# Mutating a nanobody against a bacterial ACT domain-containing protein

The target is a bacterial ACT domain-containing protein: MAKAKKAKQLFFMIPDKAGLLDTVTAALAAAKVNISAICAYGMNRQATFMMTTSSNAKAKKALAKDKIRAKEYDVIVVEMSNKPGALQKVARRIGEAKINIKYMYGTPGAGKSATCVFSTSNDAKAIRLINK

The starting nanobody, numbered sequentially like the target: QVQLQESGGGLVQAGGSLRLSCAASGQTSDLFSMGWFRQAPGKEREFVALILLKFGAPYYADSVQGRFTISRDNAETTVYLQMNSLKPEDTAVYYCAAADGLAGARPADFDYWGQGTQVTVSS

Backbone model:
């Protein structure tokens, strides 16, 4: 069964240049912060980073040393089996309730589970529907 | 459905400033992206700026970077385009656009459009 909960995602933007992922991940590694899920992309000369971490407070402090000001935003973290169709079942429950998925990203786990991060038009309702 | 209403267009001399507003109404809780495009006569619609409403995160076309600022209100239903250091090349009809998801710089990324507001920059 999928399990959904509220979480805080870090978000930041920095000017796009080579080596940014190295810089960001080195800062977090030096602070002993694990990244549990990450999405990064470039658009219009800005690099955008969204992530969940083992400690957002430590991550924010580490990134600030490189003049990166990350902010926290509410998201849903959904843990599910790492089997074909697991994400589809979650997506169907959200879609049947007419809840819009504004964005999502995911990471397969090492074992039998996967973790996905969602932002929706109604996170509280989405959590209730996923956990039924 | 979402309806978009632009305002703030007009005539201004080169070097001047204008501020455009776009108010969204209807099912606005689904919106994630809002932005501005512009179209000069005989040309295709051109990306100007967009903002990811949740984050307040702005993105700009190269031609307006440093001169234009996009922002949004706390309710995330109105976006603004502050246009400074205006040039005759900025003359166009400016269209507000909105999307239920993450949008890039293509018109096809956007689900809803306003009627447009004319900006004319005289030399």
């Amino acid at each position: 069964m999928a399990k959904a909960k509220k979480a805080k995602q870090l978000f930041f933007m920095i000017p796009d240049k080579a080596g940014l992922l190295d810089t960001v991940t080195a800062a977090l590694a030096a602070a002993k912060v694990n990244i549990s899920a990450i999405c990064a992309y470039g658009m219009n000369r800005q690099a955008t980073f969204m992530m969940t971490t083992s400690s957002n407070a430590k991550a924010k402090k580490a990134l600030a040393k490189d003049k990166i000001r990350a902010k926290e935003y509410d998201v849903i973290v959904v843990e599910m089996s790492n089997k074909p169709g697991a994400l589809q079942k979650v997506a169907r429950r959200i879609g049947e309730a007419k809840i819009n998925i504004k964005y999502m990203y995911g990471t397969p786990g090492a074992g039998k589970s996967a973790t996905c991060v969602f932002s929706t038009s109604n996170d509280a309702k989405a959590i209730r529907l996923i956990n039924k | 459905q979402v309806q978009l209403q632009e305002s703030g267009g007009g005539l201004v001399q080169a070097g001047g400033s204008l501020r455009l507003s776009c108010a969204a109404s209807g099912q606005t809780s689904d919106l994630f992206s809002m932005g501005w495009f512009r179209q000069a006569p005989g040309k295709e619609r051109e990306f100007v700026a967009l903002i990811l409403l949740k984050f307040g995160a702005p993105y700009y076309a190269d031609s307006v970077q440093g001169r234009f600022t996009i922002s949004r209100d706390n309710a995330e239903t109105t976006v603004y385009l502050q246009m400074n250091s205006l040039k005759p090349e900025d003359t166009a009809v400016y269209y507000c656009a909105a999307a239920d998801g993450l949008a890039g710089a293509r018109p096809a990324d956007f689900d809803y459009w306003g009627q447009g507001t004319q900006v004319t920059v005289s030399s």

All structures and binding effects here are computed predictions, and none is an experimental finding.

## CDR2 and CDR3 along the target's strands

In the binder's CDR2, K54 packs against the target's Y73 and hydrogen-bonds to S119 and the backbone of D74. Could K54E weaken the interaction?

Result: Yes, it likely weakens it a great deal. The mutant has no reliable modelled pose. Glutamate cannot donate hydrogen bonds as lysine does, and it would bring a negative charge near the target's D74, which may explain the loss.

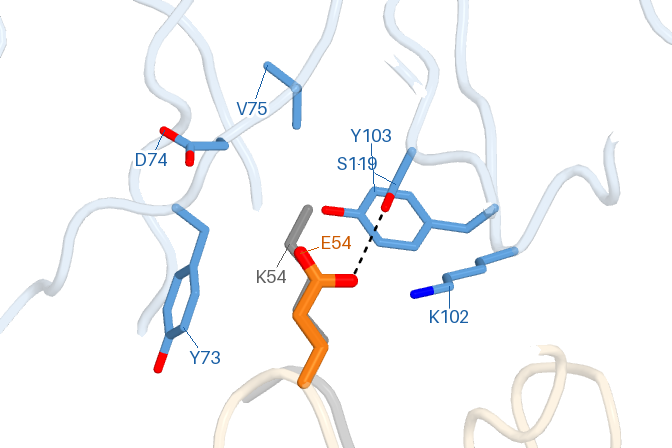
K54E near the target's Y73, D74 and S119, with the old side chain gray, the new one orange and target residues blue. Only one of the repeated predictions is pictured each time, with dashes for its possible hydrogen bonds; some don't hold up in repeat predictions, and the text doesn't count them.

The binder's L52, also in CDR2, only grazes the target's Y41. Would L52Y leave the nanobody binding any differently from the parent, the best design so far?

Result: No, predicted binding is essentially unchanged. The tyrosine packs against the target's Y41 and hydrogen-bonds to it, and the binder's L102 gains a backbone hydrogen bond with the target's K102. However, the binder's D30 loses its bond to the target's S121, and its Y59 leaves the target's N44. Gains and losses may cancel, and the starting design remains the parent.

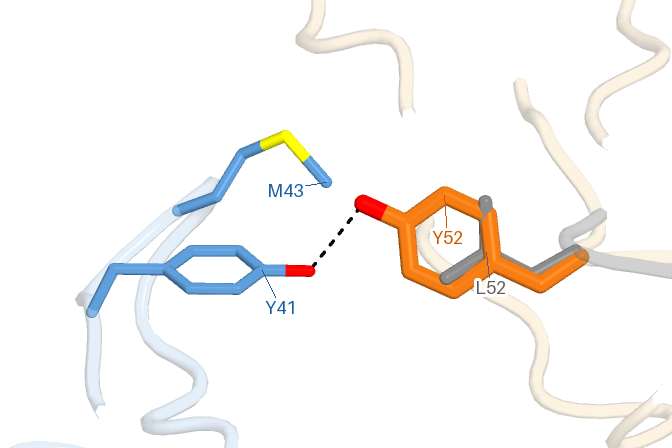
L52Y beside the target's Y41 and M43.

F55 in CDR2 sits among the target's F11, M50, Y73 and Y103, and its backbone hydrogen-bonds to Y73. Is the F55Y mutant worse at binding than the parent?

Result: Yes, it is predicted to be worse. The tyrosine makes hydrogen bonds to the target's Q9 and Y103, but gives up the M50 contact and the backbone bond to Y73. Contacts elsewhere shift in both directions. Accommodating the hydroxyl probably pulls the ring out of its best position in this largely hydrophobic pocket.

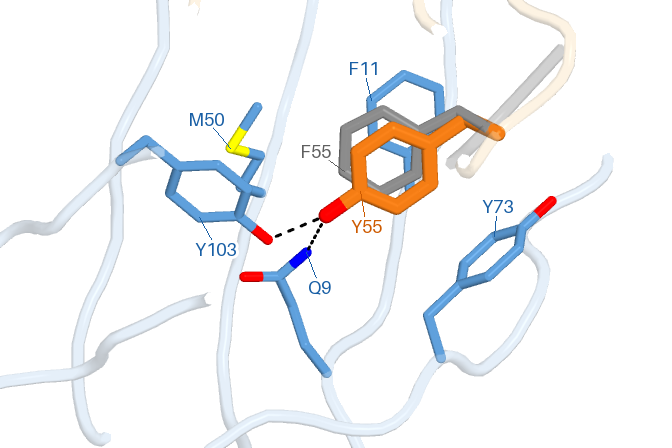
F55Y among the target's Q9, F11, M50, Y73 and Y103.

Over in CDR3, the binder's L102 rests on the target's Y41. Might the L102V mutant be expected to bind more poorly?

Result: No, binding should be similar. The shorter valine only brushes the target's Y41 and K102. The binder's D62 packs more closely with the target's R45, while its Y60 loses a backbone bond to the target's N44. The leucine's contact with Y41 seems to contribute little.

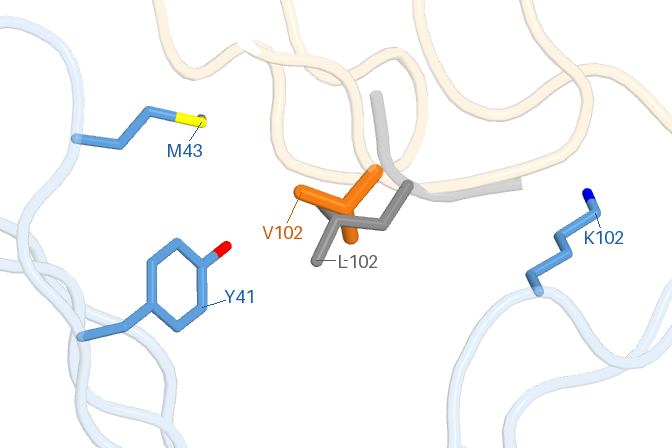
L102V near the target's Y41, M43 and K102.

Back in CDR2, L52F puts a phenyl ring where leucine makes glancing contact with the target's Y41. Does this improve binding over the parent?

Result: No, predicted binding declines sharply, and the mutant cannot be placed on the target with confidence. Size alone is not the explanation, since tyrosine is tolerated. Perhaps a ring here carries a cost that tyrosine repays through its hydrogen bond to the target's Y41.

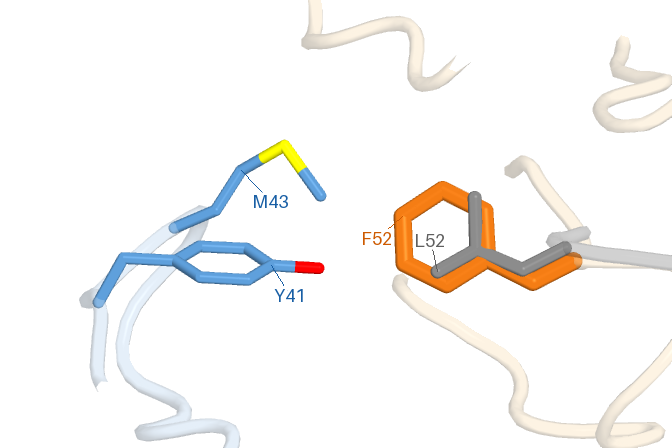
L52F beside the target's Y41 and M43.

The binder's Y59, in CDR2, lies against the target's M13, M43 and N44 and hydrogen-bonds to T48. Is it correct to say that Y59H outperforms the parent?

Result: No, predicted performance is on par. Histidine keeps the target's M13 and N44 and adds Q46, but loses M43 and the T48 bond. The binder's A57 picks up the target's M13, while a few other contacts lapse. A smaller polar ring apparently covers enough of this partly polar surface.

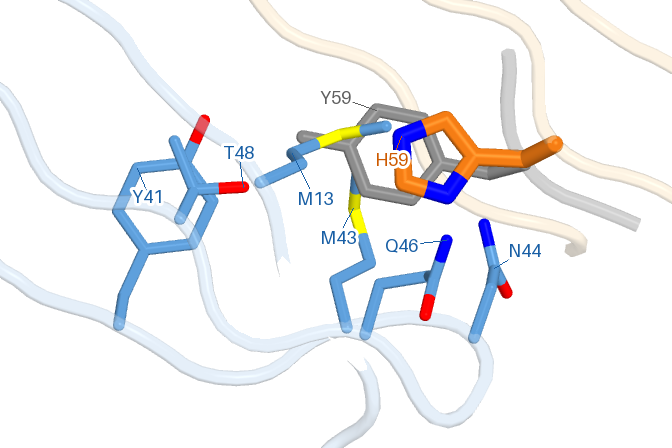
Y59H near the target's M13, M43, N44, Q46 and T48.

## The CDR1 backbone and CDR2 side chains

In CDR1, the binder's L31 hydrogen-bonds through its backbone to the target's K102. Could L31Y weaken the interaction?

Result: Yes, a much weaker interaction is predicted, with no dependable pose. A backbone bond could in principle survive the swap, so the contacts do not explain this directly. The larger ring may crowd the target or reshape CDR1.

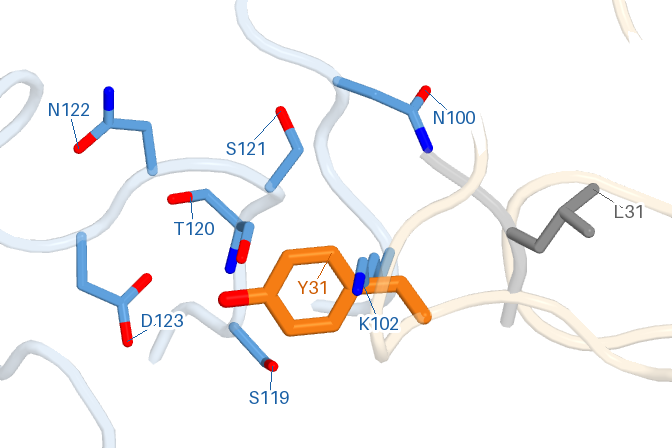
L31Y laid onto the parent's pose, near the target's N100, K102 and S119 through D123.

F55H puts histidine in place of the binder's phenylalanine between the target's F11, M50, Y73 and Y103. Would this mutant bind any differently from the parent?

Result: Yes, it is expected to bind more weakly, and its pose is uncertain. Histidine is smaller and more polar than phenylalanine. As with tyrosine, the likely problem is a polar group in a pocket that prefers a plain hydrocarbon ring.

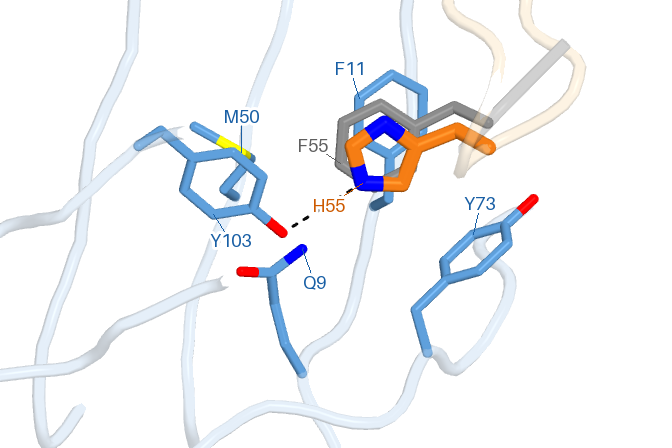
F55H among the target's Q9, F11, M50, Y73 and Y103.

Y59W enlarges the binder's ring that touches the target's M13, M43, N44 and T48. Is this mutant worse at binding than the parent?

Result: Yes, it is modelled as worse. Tryptophan keeps the packing and adds the target's Q46, but drops the T48 bond. Histidine drops that bond without penalty, so bulk is the likelier cause. The binder's distant D30 also loses its bonds to the target's N100 and S121, suggesting that the whole nanobody shifts.

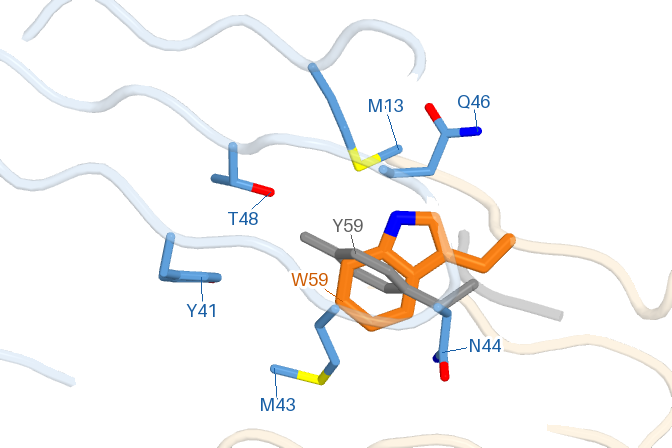
Y59W near the target's M13, M43, N44, Q46 and T48.

F55G removes the binder's side chain from the pocket formed by the target's F11, M50, Y73 and Y103. Might poorer binding be expected?

Result: Yes, far poorer binding is expected, and no convincing pose emerges. Glycine would leave the pocket empty and make CDR2 more flexible. It fares worse than either alternative ring, which suggests that filling this space is central to the interface.

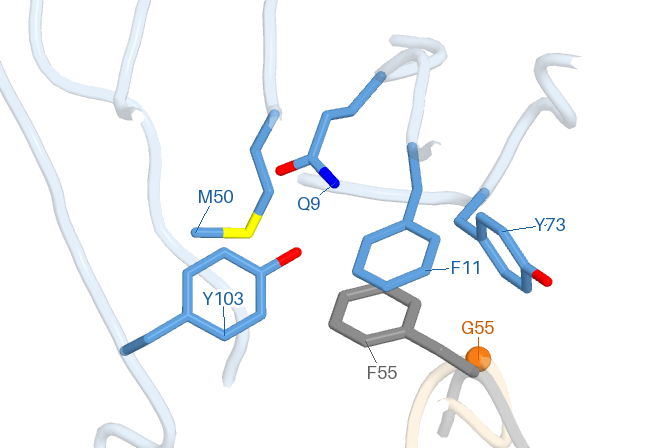
F55G laid onto the parent's pose, with the target's F11, M50, Y73 and Y103.

L52Q swaps the binder's leucine at the fringe of the target's Y41 for a polar amide. Does binding improve relative to the parent?

Result: No, predicted binding falls steeply, and the complex has no trustworthy pose. The leucine's slight contact does not account for this. It may instead help shape CDR2, a job that tyrosine can take over but glutamine and phenylalanine cannot.

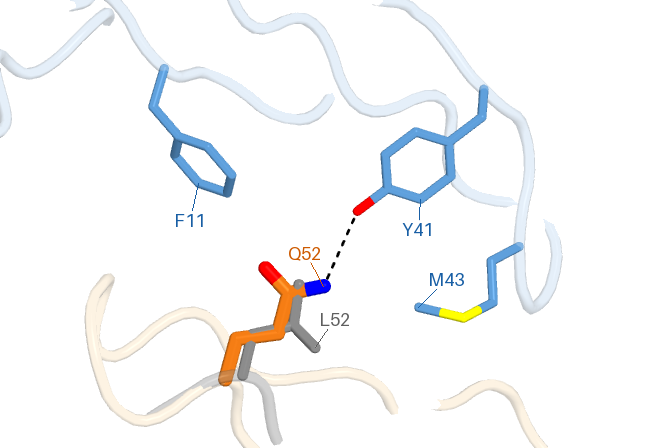
L52Q near the target's F11, Y41 and M43.

## Around the target's K102, Y103 and M13

The binder's F32, in CDR1, packs against the target's K102 and Y103. Is it correct to say that F32M outperforms the parent?

Result: Correct, it is predicted to bind better, and it becomes the new parent. Methionine keeps both contacts. The binder's L102 now packs against the target's Y103, though its Y59 leaves the target's N44. A slim, flexible side chain may fit better than a rigid ring and let CDR3 settle closer.

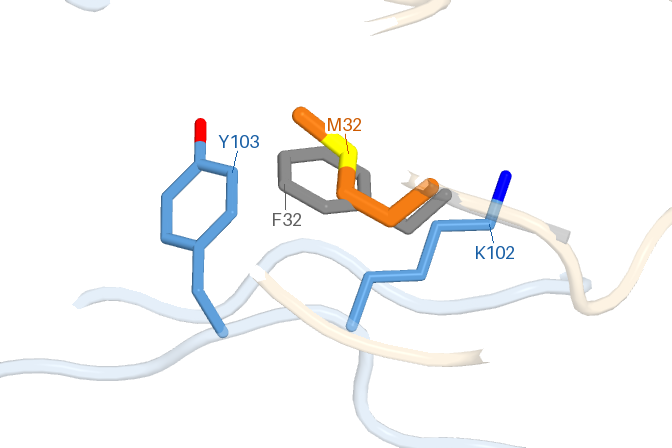
F32M against the target's K102 and Y103.

Nearby in CDR1, S29 makes a backbone hydrogen bond to the target's K102. Could S29D weaken the interaction?

Result: Yes, it likely does, so the F32M design stays the parent. The backbone bond survives, and the contacts offer no explanation. One possibility is that a second negative charge beside the binder's D30 unsettles the loop.

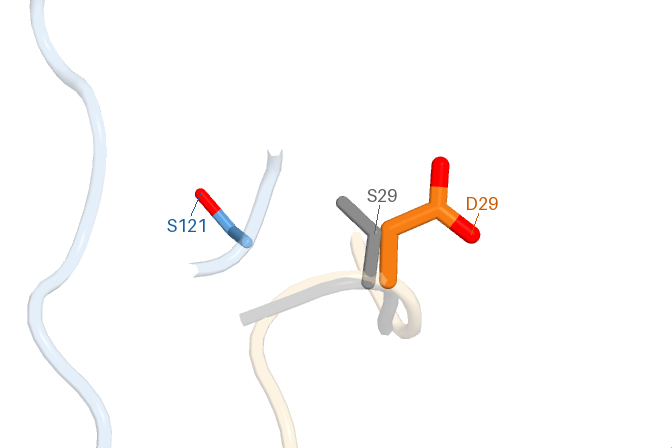
S29D near the target's S121.

The binder's P58, in CDR2, has only marginal contact with the target's M13. Would P58L change binding relative to the parent?

Result: Yes, predicted binding is much weaker. Leucine hardly reaches M13 either, but over in CDR1 the binder's S29 loses its bond to the target's K102, and its D30 lets go of the target's N100. Proline restricts the backbone, so it probably holds CDR2 in a shape that seats the whole nanobody.

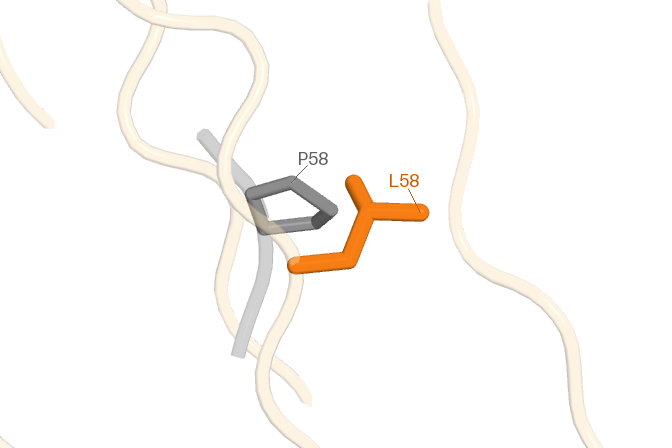
P58L, with no target residue close enough to be drawn.

## Around the target's M43 and N100

In CDR3, the binder's A105 just skims the target's M43 and N44. Is the A105T mutant worse at binding than the parent?

Result: No, it is predicted to be better, and the parent now carries both F32M and A105T. Threonine packs against the target's M43. Its modest extra bulk plausibly closes a gap, and its methyl and hydroxyl groups suit a spot between a methionine and an asparagine.

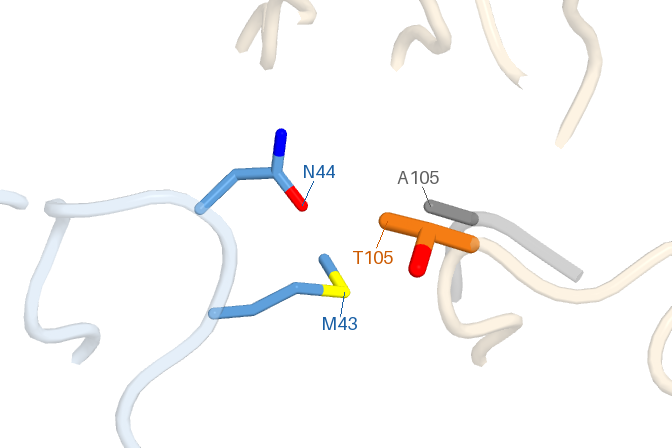
A105T beside the target's M43 and N44.

The binder's L50, in CDR2, also leans on the target's M43. Might the L50I mutant be expected to bind more poorly?

Result: No, binding should be similar, and the parent keeps its leucine. Isoleucine makes no lasting contact with the target, and the binder's T105 loses M43 too. Packing on M43 therefore looks dispensable, and may not be the whole reason that threonine helps.

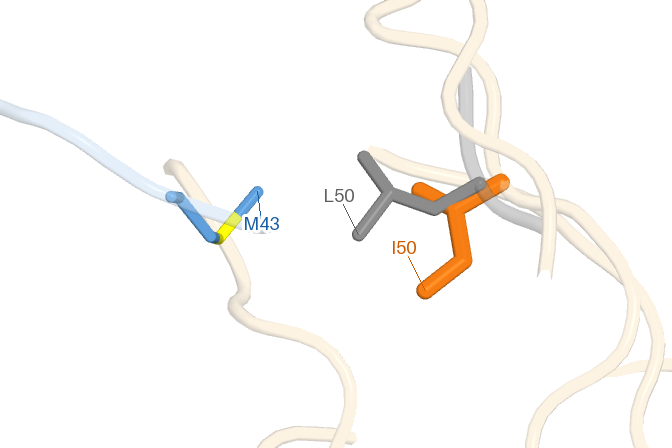
L50I near the target's M43.

In CDR3, the binder's D100 packs against the target's N100 and hydrogen-bonds to it through the backbone. Does D100S improve on the parent?

Result: Yes, predicted binding improves, and the mutation is kept. Serine retains the backbone bond but gives up the packing, so no new contact explains the gain. Aspartate has no salt bridge to the target here, and a small neutral side chain may cost less to shield from water.

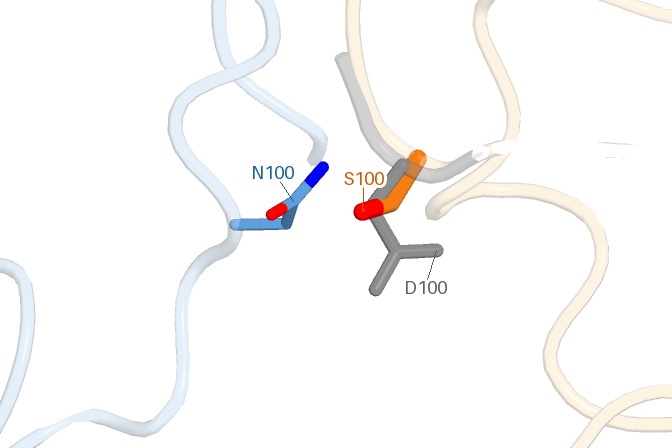
D100S beside the target's N100.

## What this target wants from a binder

The best design combines F32M, A105T and D100S, and it is predicted to bind far better than the starting nanobody, with a confidently modelled interface.

Its sequence: QVQLQESGGGLVQAGGSLRLSCAASGQTSDLMSMGWFRQAPGKEREFVALILLKFGAPYYADSVQGRFTISRDNAETTVYLQMNSLKPEDTAVYYCAAASGLAGTRPADFDYWGQGTQVTVSS

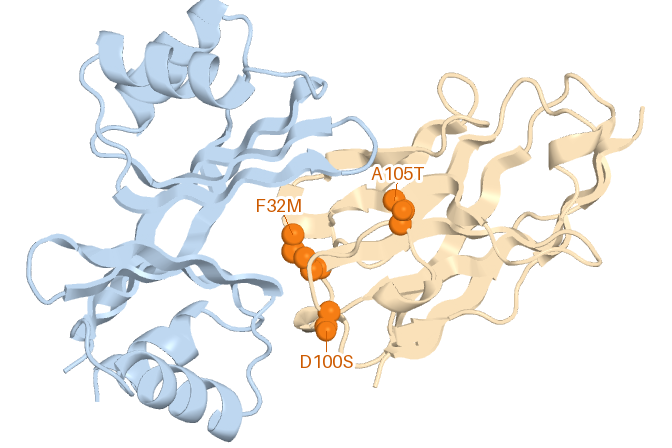
The final complex, with the target pale blue, the binder pale orange and the side chains that differ from the start as orange spheres.

The predictions favor an interface anchored by CDR2. The binder's position 55 wants phenylalanine to fill the target's F11, M50, Y73 and Y103 pocket. Position 54 favors lysine, which in the final model hydrogen-bonds to the target's Y103, S119 and the backbone of D74. Tyrosine or histidine suits position 59, against the target's M13 and Q46. The binder's P58 and L52 are worth keeping despite minimal contact, though tyrosine also serves at 52.

In CDR1, the models favor preserving the backbone bonds from S29, D30 and L31 to the target's N100 and K102, with a flexible methionine at 32. CDR3 does best with small, neutral polar residues: serine at 100, and threonine at 105, which ends up against the target's N44. The binder's positions 50 and 102 tolerate the similar aliphatic residues tried. Its framework adds a salt bridge from D62 to the target's R45 and a backbone bond from Y60 to the target's N44, neither tested by mutation.

The predictions argue against acidic residues at the binder's 29 and 54, larger rings at 31 and 59, phenylalanine or glutamine at 52, leucine at 58, and a polar ring or an empty space at 55.